The target was an HTH-like domain-containing protein from Paenibacillus.

Target sequence: MNNKGEKSILADKIHELNKQVPAKEEELSVLQKSRAYLPQSKAQRFQFIEDHSSEFSVEKLCSILEVSRSGFYKWRSTEVSSQAKRKALLLKRVAYLFEANHGQYGSPRITLLLREEGYIISERTVGKYMRELGLRASYSKQADKNLEE

Starting minibinder sequence: MRRRLSPEELAEEMERDPVEGFLRIVEQKGPPFSDREKRQLAELMDIFFFAKEEEIRRRGRGKSRREVERELERLEAMEEEVLYAVSAAVAALQ

Backbone model:
Amino acid sequence: MNNKGEKSILADKIHELNKQVPAKEEELSVLQKSRAYLPQSKAQRFQFIEDHSSEFSVEKLCSILEVSRSGFYKWRSTEVSSQAKRKALLLKRVAYLFEANHGQYGSPRITLLLREEGYIISERTVGKYMRELGLRASYSKQADKNLEE
Amino acid sequence: MRRRLSPEELAEEMERDPVEGFLRIVEQKGPPFSDREKRQLAELMDIFFFAKEEEIRRRGRGKSRREVERELERLEAMEEEVLYAVSAAVAALQ
Repeated sequence: MNNKGEKSILADKIHELNKQVPAKEEELSVLQKSRAYLPQSKAQRFQFIEDHSSEFSVEKLCSILEVSRSGFYKWRSTEVSSQAKRKALLLKRVAYLFEANHGQYGSPRITLLLREEGYIISERTVGKYMRELGLRASYSKQADKNLEE
Repeated sequence: MRRRLSPEELAEEMERDPVEGFLRIVEQKGPPFSDREKRQLAELMDIFFFAKEEEIRRRGRGKSRREVERELERLEAMEEEVLYAVSAAVAALQ
């Protein structure tokens, strides 16, 4: 934006301030509704805080919902942990499908099987997971398989 | 309500920010998501990420091997992030 854009940004901010009556009423409604979450699980209360943390301070929401700020931040960091949990689940599923098909399927066929089960997953990721598990299709390596036994 | 993006606009968004681009596709499709549609989303990811890998390798002919490997590792992390985000969005919209 140019120098004129800075004054336009200020004017827009003043305009947004003039609209605060509807936003203020919504803000009060959100804060009042937050108390209804007190009998809910901590996870439900943390989810409410996450949903509104751009609008209200985490400290204020935590105080209202009677949870600790450190508890909220620990809970929020589990989104990375949730990605890891999803990966762990898929790793187990890949290993199962590989063994159920006698080690004969590579990543293209394992991917098709996973997609038939309703998973949204890419062939590149299945190939990565098979490498992490040390799984290699043996349909072209029959002699090597016998040596390992 | 966000306006619908054309396929070309979606492709541009995917180049700029793959997570947002794929989420936009999911939002514009909307529920319900059949098994066929889930496979089509996954196949689109295959097309996109295989093309990005090829592009990285092509550009890497003038770079060190370690530099190319770091780019490929970043692509893998992005792909896992896209897979997680899309899967979560489809589940949430059902």

All structures and binding outcomes described here were computed, and none was measured.

In the first round, with F50P, predicted binding weakened relative to the starting design, which remained the reference, meaning the best design so far. F50, in the binder's third helix, had rested against target E123 and R124, whereas the variant could not be placed reliably on the target. Proline both removes the aromatic ring and interrupts helical hydrogen bonding, so either effect could have been responsible.

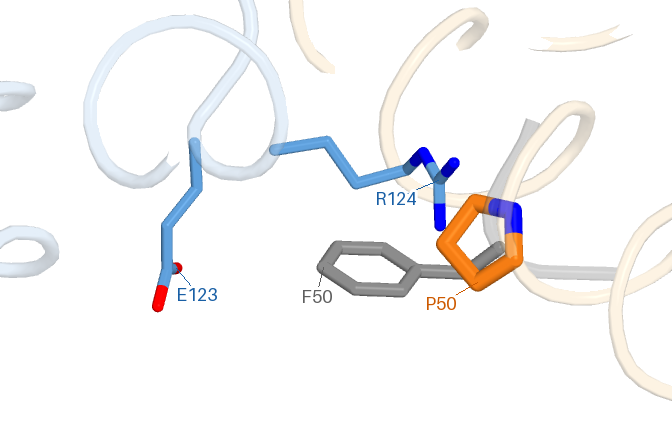
F50P beside target E123 and R124, with the old side chain in gray, the new one in orange and target residues in blue. Here and below, any dashes link polar atoms that lie close in one sampled model; the discussion ignores those that don't recur across predictions.

The E79Q mutant looked like a large step backward in predicted binding. From the fourth helix, binder E79 had hydrogen-bonded to target S122 and lain against target R124, forming a salt bridge with it. No dependable binding geometry emerged for the mutant. Because glutamine retains the size of glutamate and can still form hydrogen bonds, the result suggested a need for negative charge here.

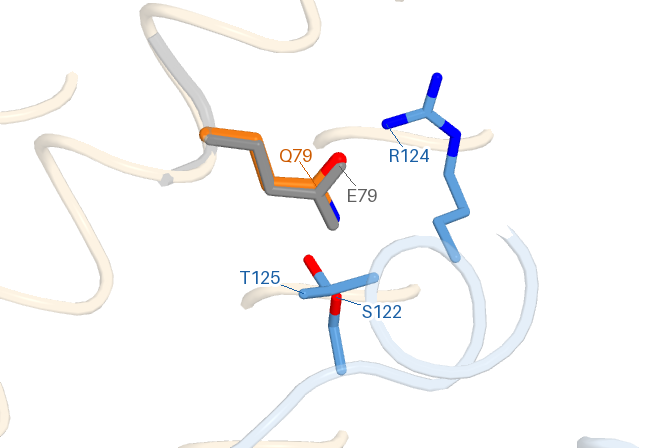
E79Q with target S122, R124 and T125.

In the E76D variant, modelled recognition of the target was far better, and this design became the reference. Binder E76, in the fourth helix, had formed a salt bridge with target K128. The shorter aspartate paired instead with target R124 while packing against K128. Elsewhere, binder M45 gained contact with target I120, and binder E80 gained packing and a hydrogen bond with target Y129. Drawing the charge closer to the backbone may have let the surrounding surfaces fit together better.

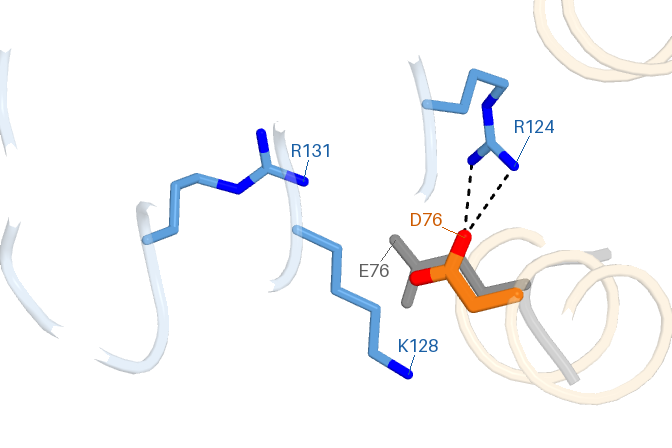
E76D with target R124, K128 and R131.

With E79I, computed binding weakened sharply, and the change was discarded. Isoleucine still lay against target R124, but could supply neither the salt bridge to it nor the hydrogen bond to target S122. The binder shifted: its F50 left target E123 and R124, its F49 met S122, and its R57 approached the similarly charged R124. Nonpolar contact was apparently no substitute for the acidic group.

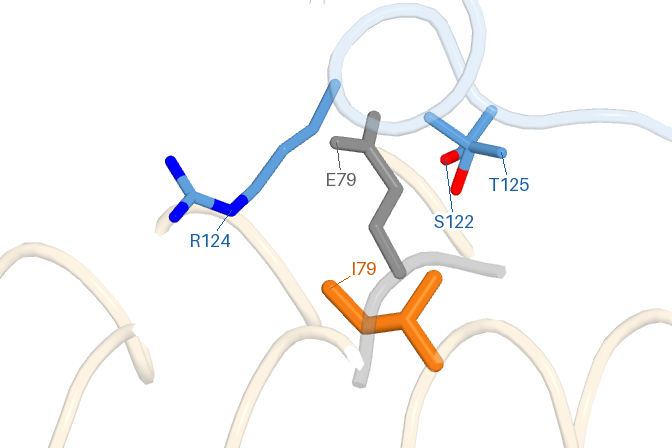
E79I with target S122, R124 and T125.

The D76P mutant appeared, in the prediction, to be a severe setback. The reference aspartate had engaged target R124 and K128, but with proline the model settled on no trustworthy complex. Loss of the charge and distortion of the binder's fourth helix were both plausible causes, which this round could not separate.

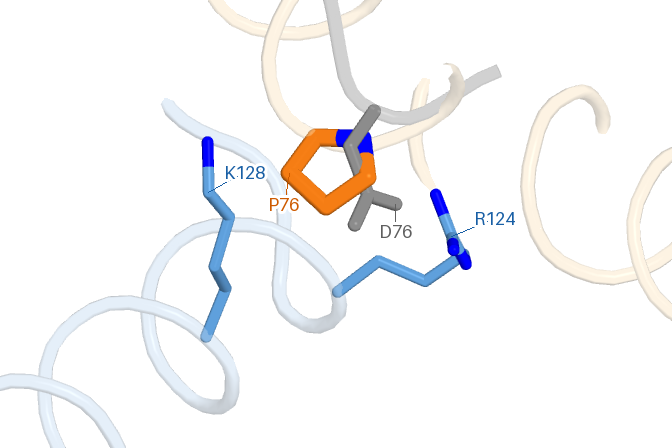
D76P with target R124 and K128.

In the Y84E variant, predicted recognition was poorer, so the tyrosine was retained. From the binder's fourth helix, its ring had covered target S82, Q83 and R86. Glutamate kept contact with Q83 and formed a salt bridge with R86, but the binder moved, losing the hydrogen bond from its S87 to R86 and the contact of its L83 with target S122. The new charge pair seemingly did not repay the loss of broad aromatic packing.

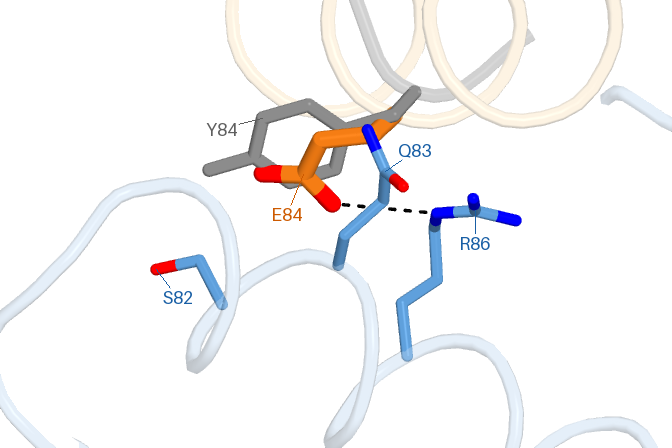
Y84E with target S82, Q83 and R86.

With L75A, binding was expected to weaken greatly. L75, in the binder's fourth helix, had leaned on target R124, and truncating it left the binder's placement uncertain. Arginine offers a hydrocarbon stem as well as a charged tip, and the leucine may have helped hold R124 in position for the binder's nearby acids.

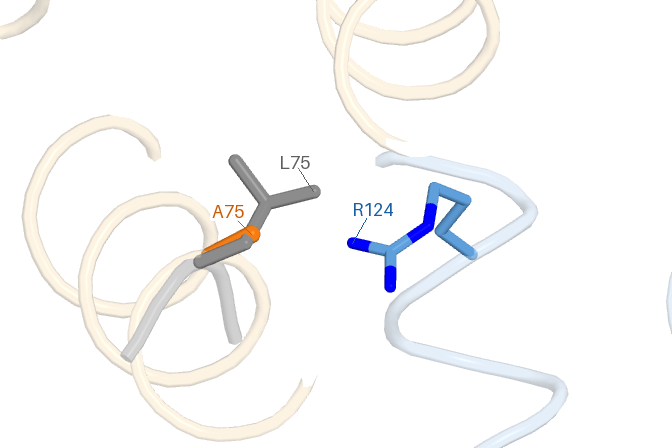
L75A with target R124.

The E80D mutant looked essentially neutral for predicted binding and was not adopted. Binder E80, also in the fourth helix, had combined a salt bridge to target K128 with packing and a hydrogen bond to target Y129. Aspartate preserved only the salt bridge, while binder E81 came near the like charge of the target's own E79. The Y129 contacts therefore appeared dispensable.

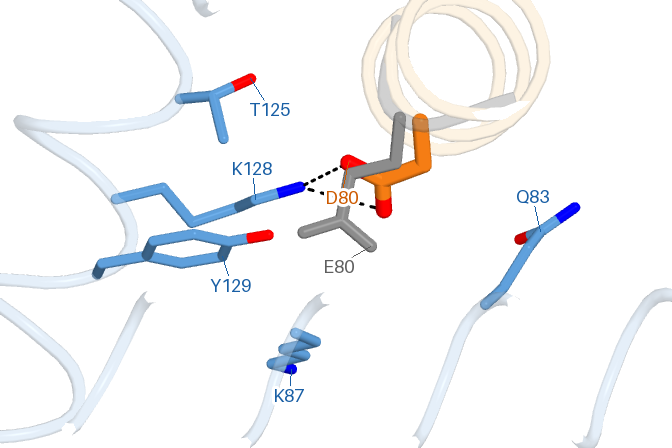
E80D with target Q83, K87, T125, K128 and Y129.

In the E53D variant, modelled recognition was intact but no better, leaving the reference unchanged. Both acids reached from the binder's third helix to form a salt bridge with target R124, suggesting that side-chain length mattered little here. An added contact between binder Y84 and target E79 brought no evident benefit.

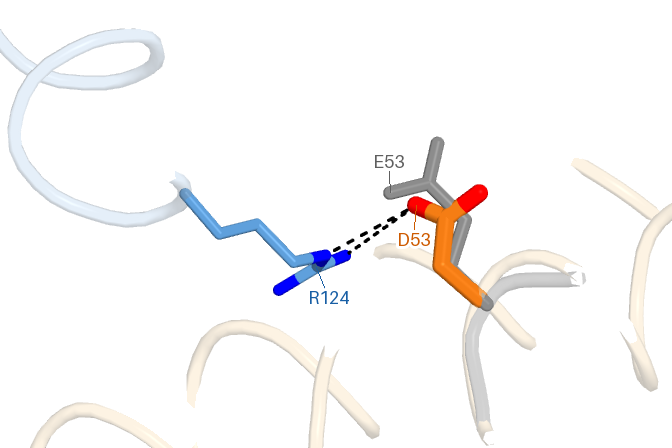
E53D with target R124.

With D35L, predicted binding improved, and the change joined E76D in the reference. D35, in the binder's third helix, had made no persistent contact with the target. Leucine only grazed target R115, E116 and G118, while binder A42 gained packing against target I120. The benefit may have come from that closer fit or from removing an acid near E116, although such faint contacts left the cause uncertain.

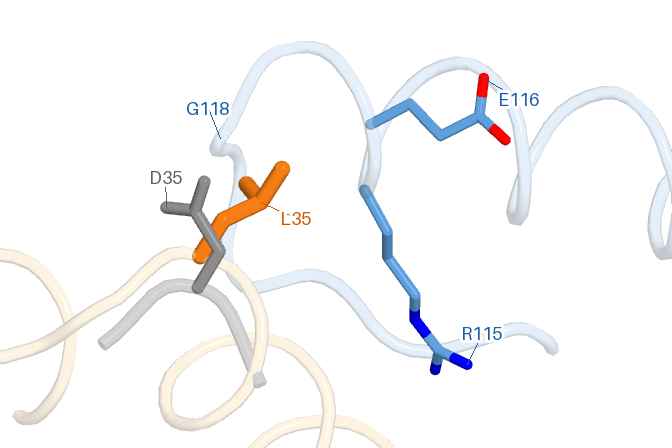
D35L with target R115, E116 and G118.

The L83G mutant emerged as an improvement in computed binding and was also carried forward. L83, in the binder's fourth helix, had packed against target I121 and T125, whereas glycine merely brushed target R86 and I120. However, binder M45 and E79 gained packing against target S122, and binder S87 formed a hydrogen bond to the backbone of I120. Removing bulk may have allowed a closer approach, outweighing glycine's usual cost to helix stability.

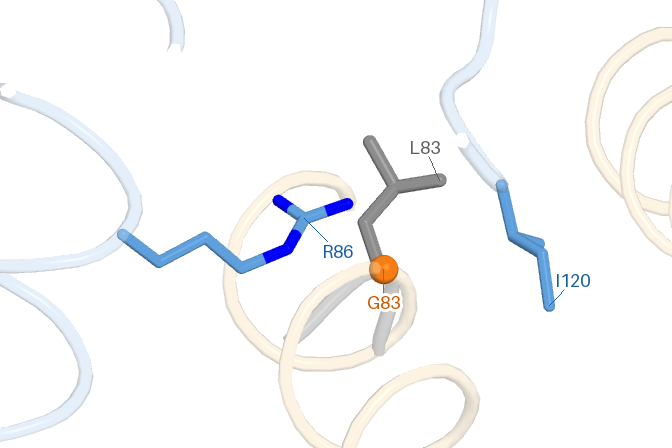
L83G with target R86 and I120.

In the E53S variant, recognition was predicted to be about the same, and the reference stood. Serine gave up the glutamate's packing and salt bridge with target R124, scarcely reaching that residue, and binder D76 lost its contact with target K128. Together with E53D, this implied that position 53 contributed little, perhaps because binder D76 and E79 already paired with R124.

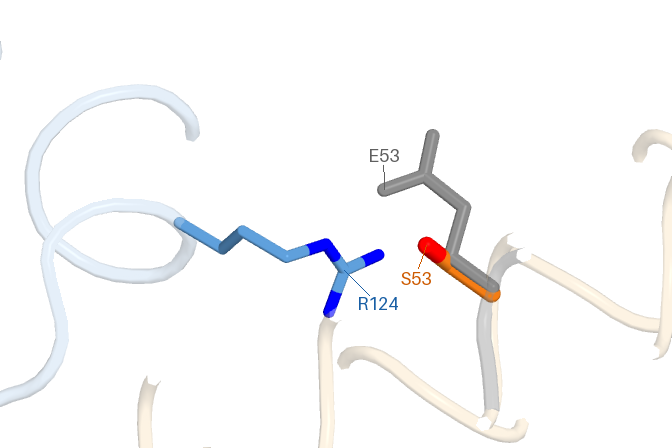
E53S with target R124.

With D17L, modelled binding held steady, and the change was not kept. Position 17 lay in a binder loop, where neither aspartate nor leucine made lasting contact with the target. This probably explained why exchanging a charged side chain for a nonpolar one had so little effect.

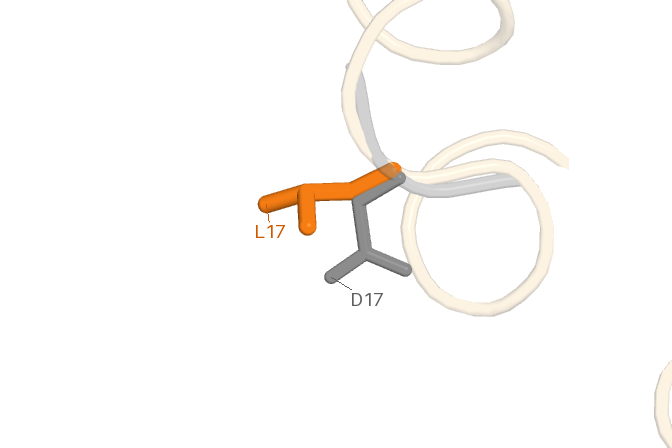
D17L, with no target residue near enough to be drawn.

The E79D mutant seemed to offer neither gain nor loss in predicted binding, so glutamate stayed. Aspartate lost the salt bridge to target R124 and the packing against R124 and S122, but hydrogen-bonded to both S122 and T125 of the target. Set beside E79Q and E79I, which had been tested on earlier references, this suggested that a carboxylate at this polar site mattered more than the particular salt bridge.

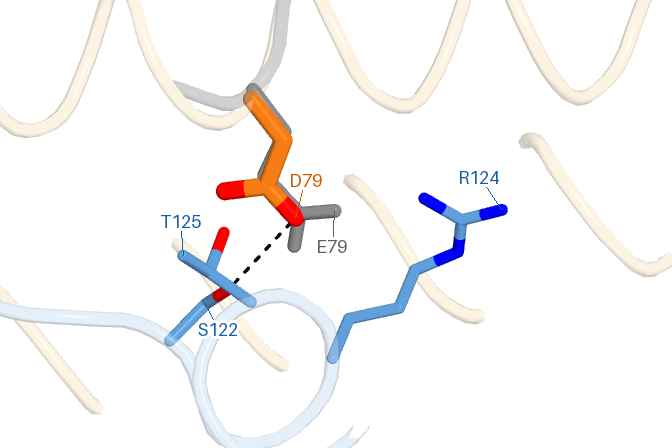
E79D with target S122, R124 and T125.

In the V86S variant, computed recognition was preserved without improving on the reference. V86, in the binder's fourth helix, had rested on target I120, whereas serine made no consistent contact. Binder M45 moved from target S122 to I120, possibly replacing the lost nonpolar surface.

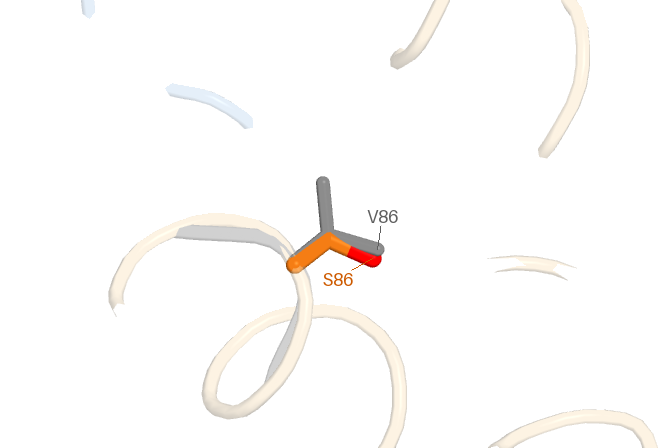
V86S, with no target residue near enough to be drawn.

The best design overall combined D35L, E76D and L83G. Its predicted binding ranked far above that of the starting design, and its interface was modelled with confidence.

Final minibinder sequence: MRRRLSPEELAEEMERDPVEGFLRIVEQKGPPFSLREKRQLAELMDIFFFAKEEEIRRRGRGKSRREVERELERLDAMEEEVGYAVSAAVAALQ

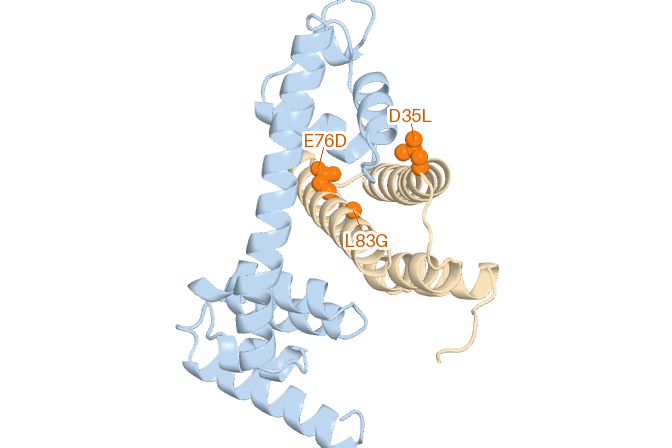
The final complex, with the target in pale blue, the binder in pale orange and the changes D35L, E76D and L83G marked by orange spheres.

For this target, the predictions favored acidic side chains around target S122 and R124, supported by nonpolar packing. On the binder, this meant aspartate in preference to glutamate at position 76, either acid at 79, and leucine rather than alanine at 75. They also favored tyrosine at 84 against target S82, Q83 and R86, glycine over leucine at 83, and leucine over aspartate at 35. Either acid served at 80, opposite target K128, while positions 17, 53 and 86 tolerated the substitutions tried.

In the final model, binder K38, L41, A42, V86 and V90 gathered around target I120, binder D46 paired with target R115, and binder S87 hydrogen-bonded to target R86 and the I120 backbone, although of these only V86 was varied. The changes to avoid, according to the predictions, were proline at helical positions 50 and 76, an uncharged residue at 79, truncation at 75, and trading the aromatic ring at 84 for an acid.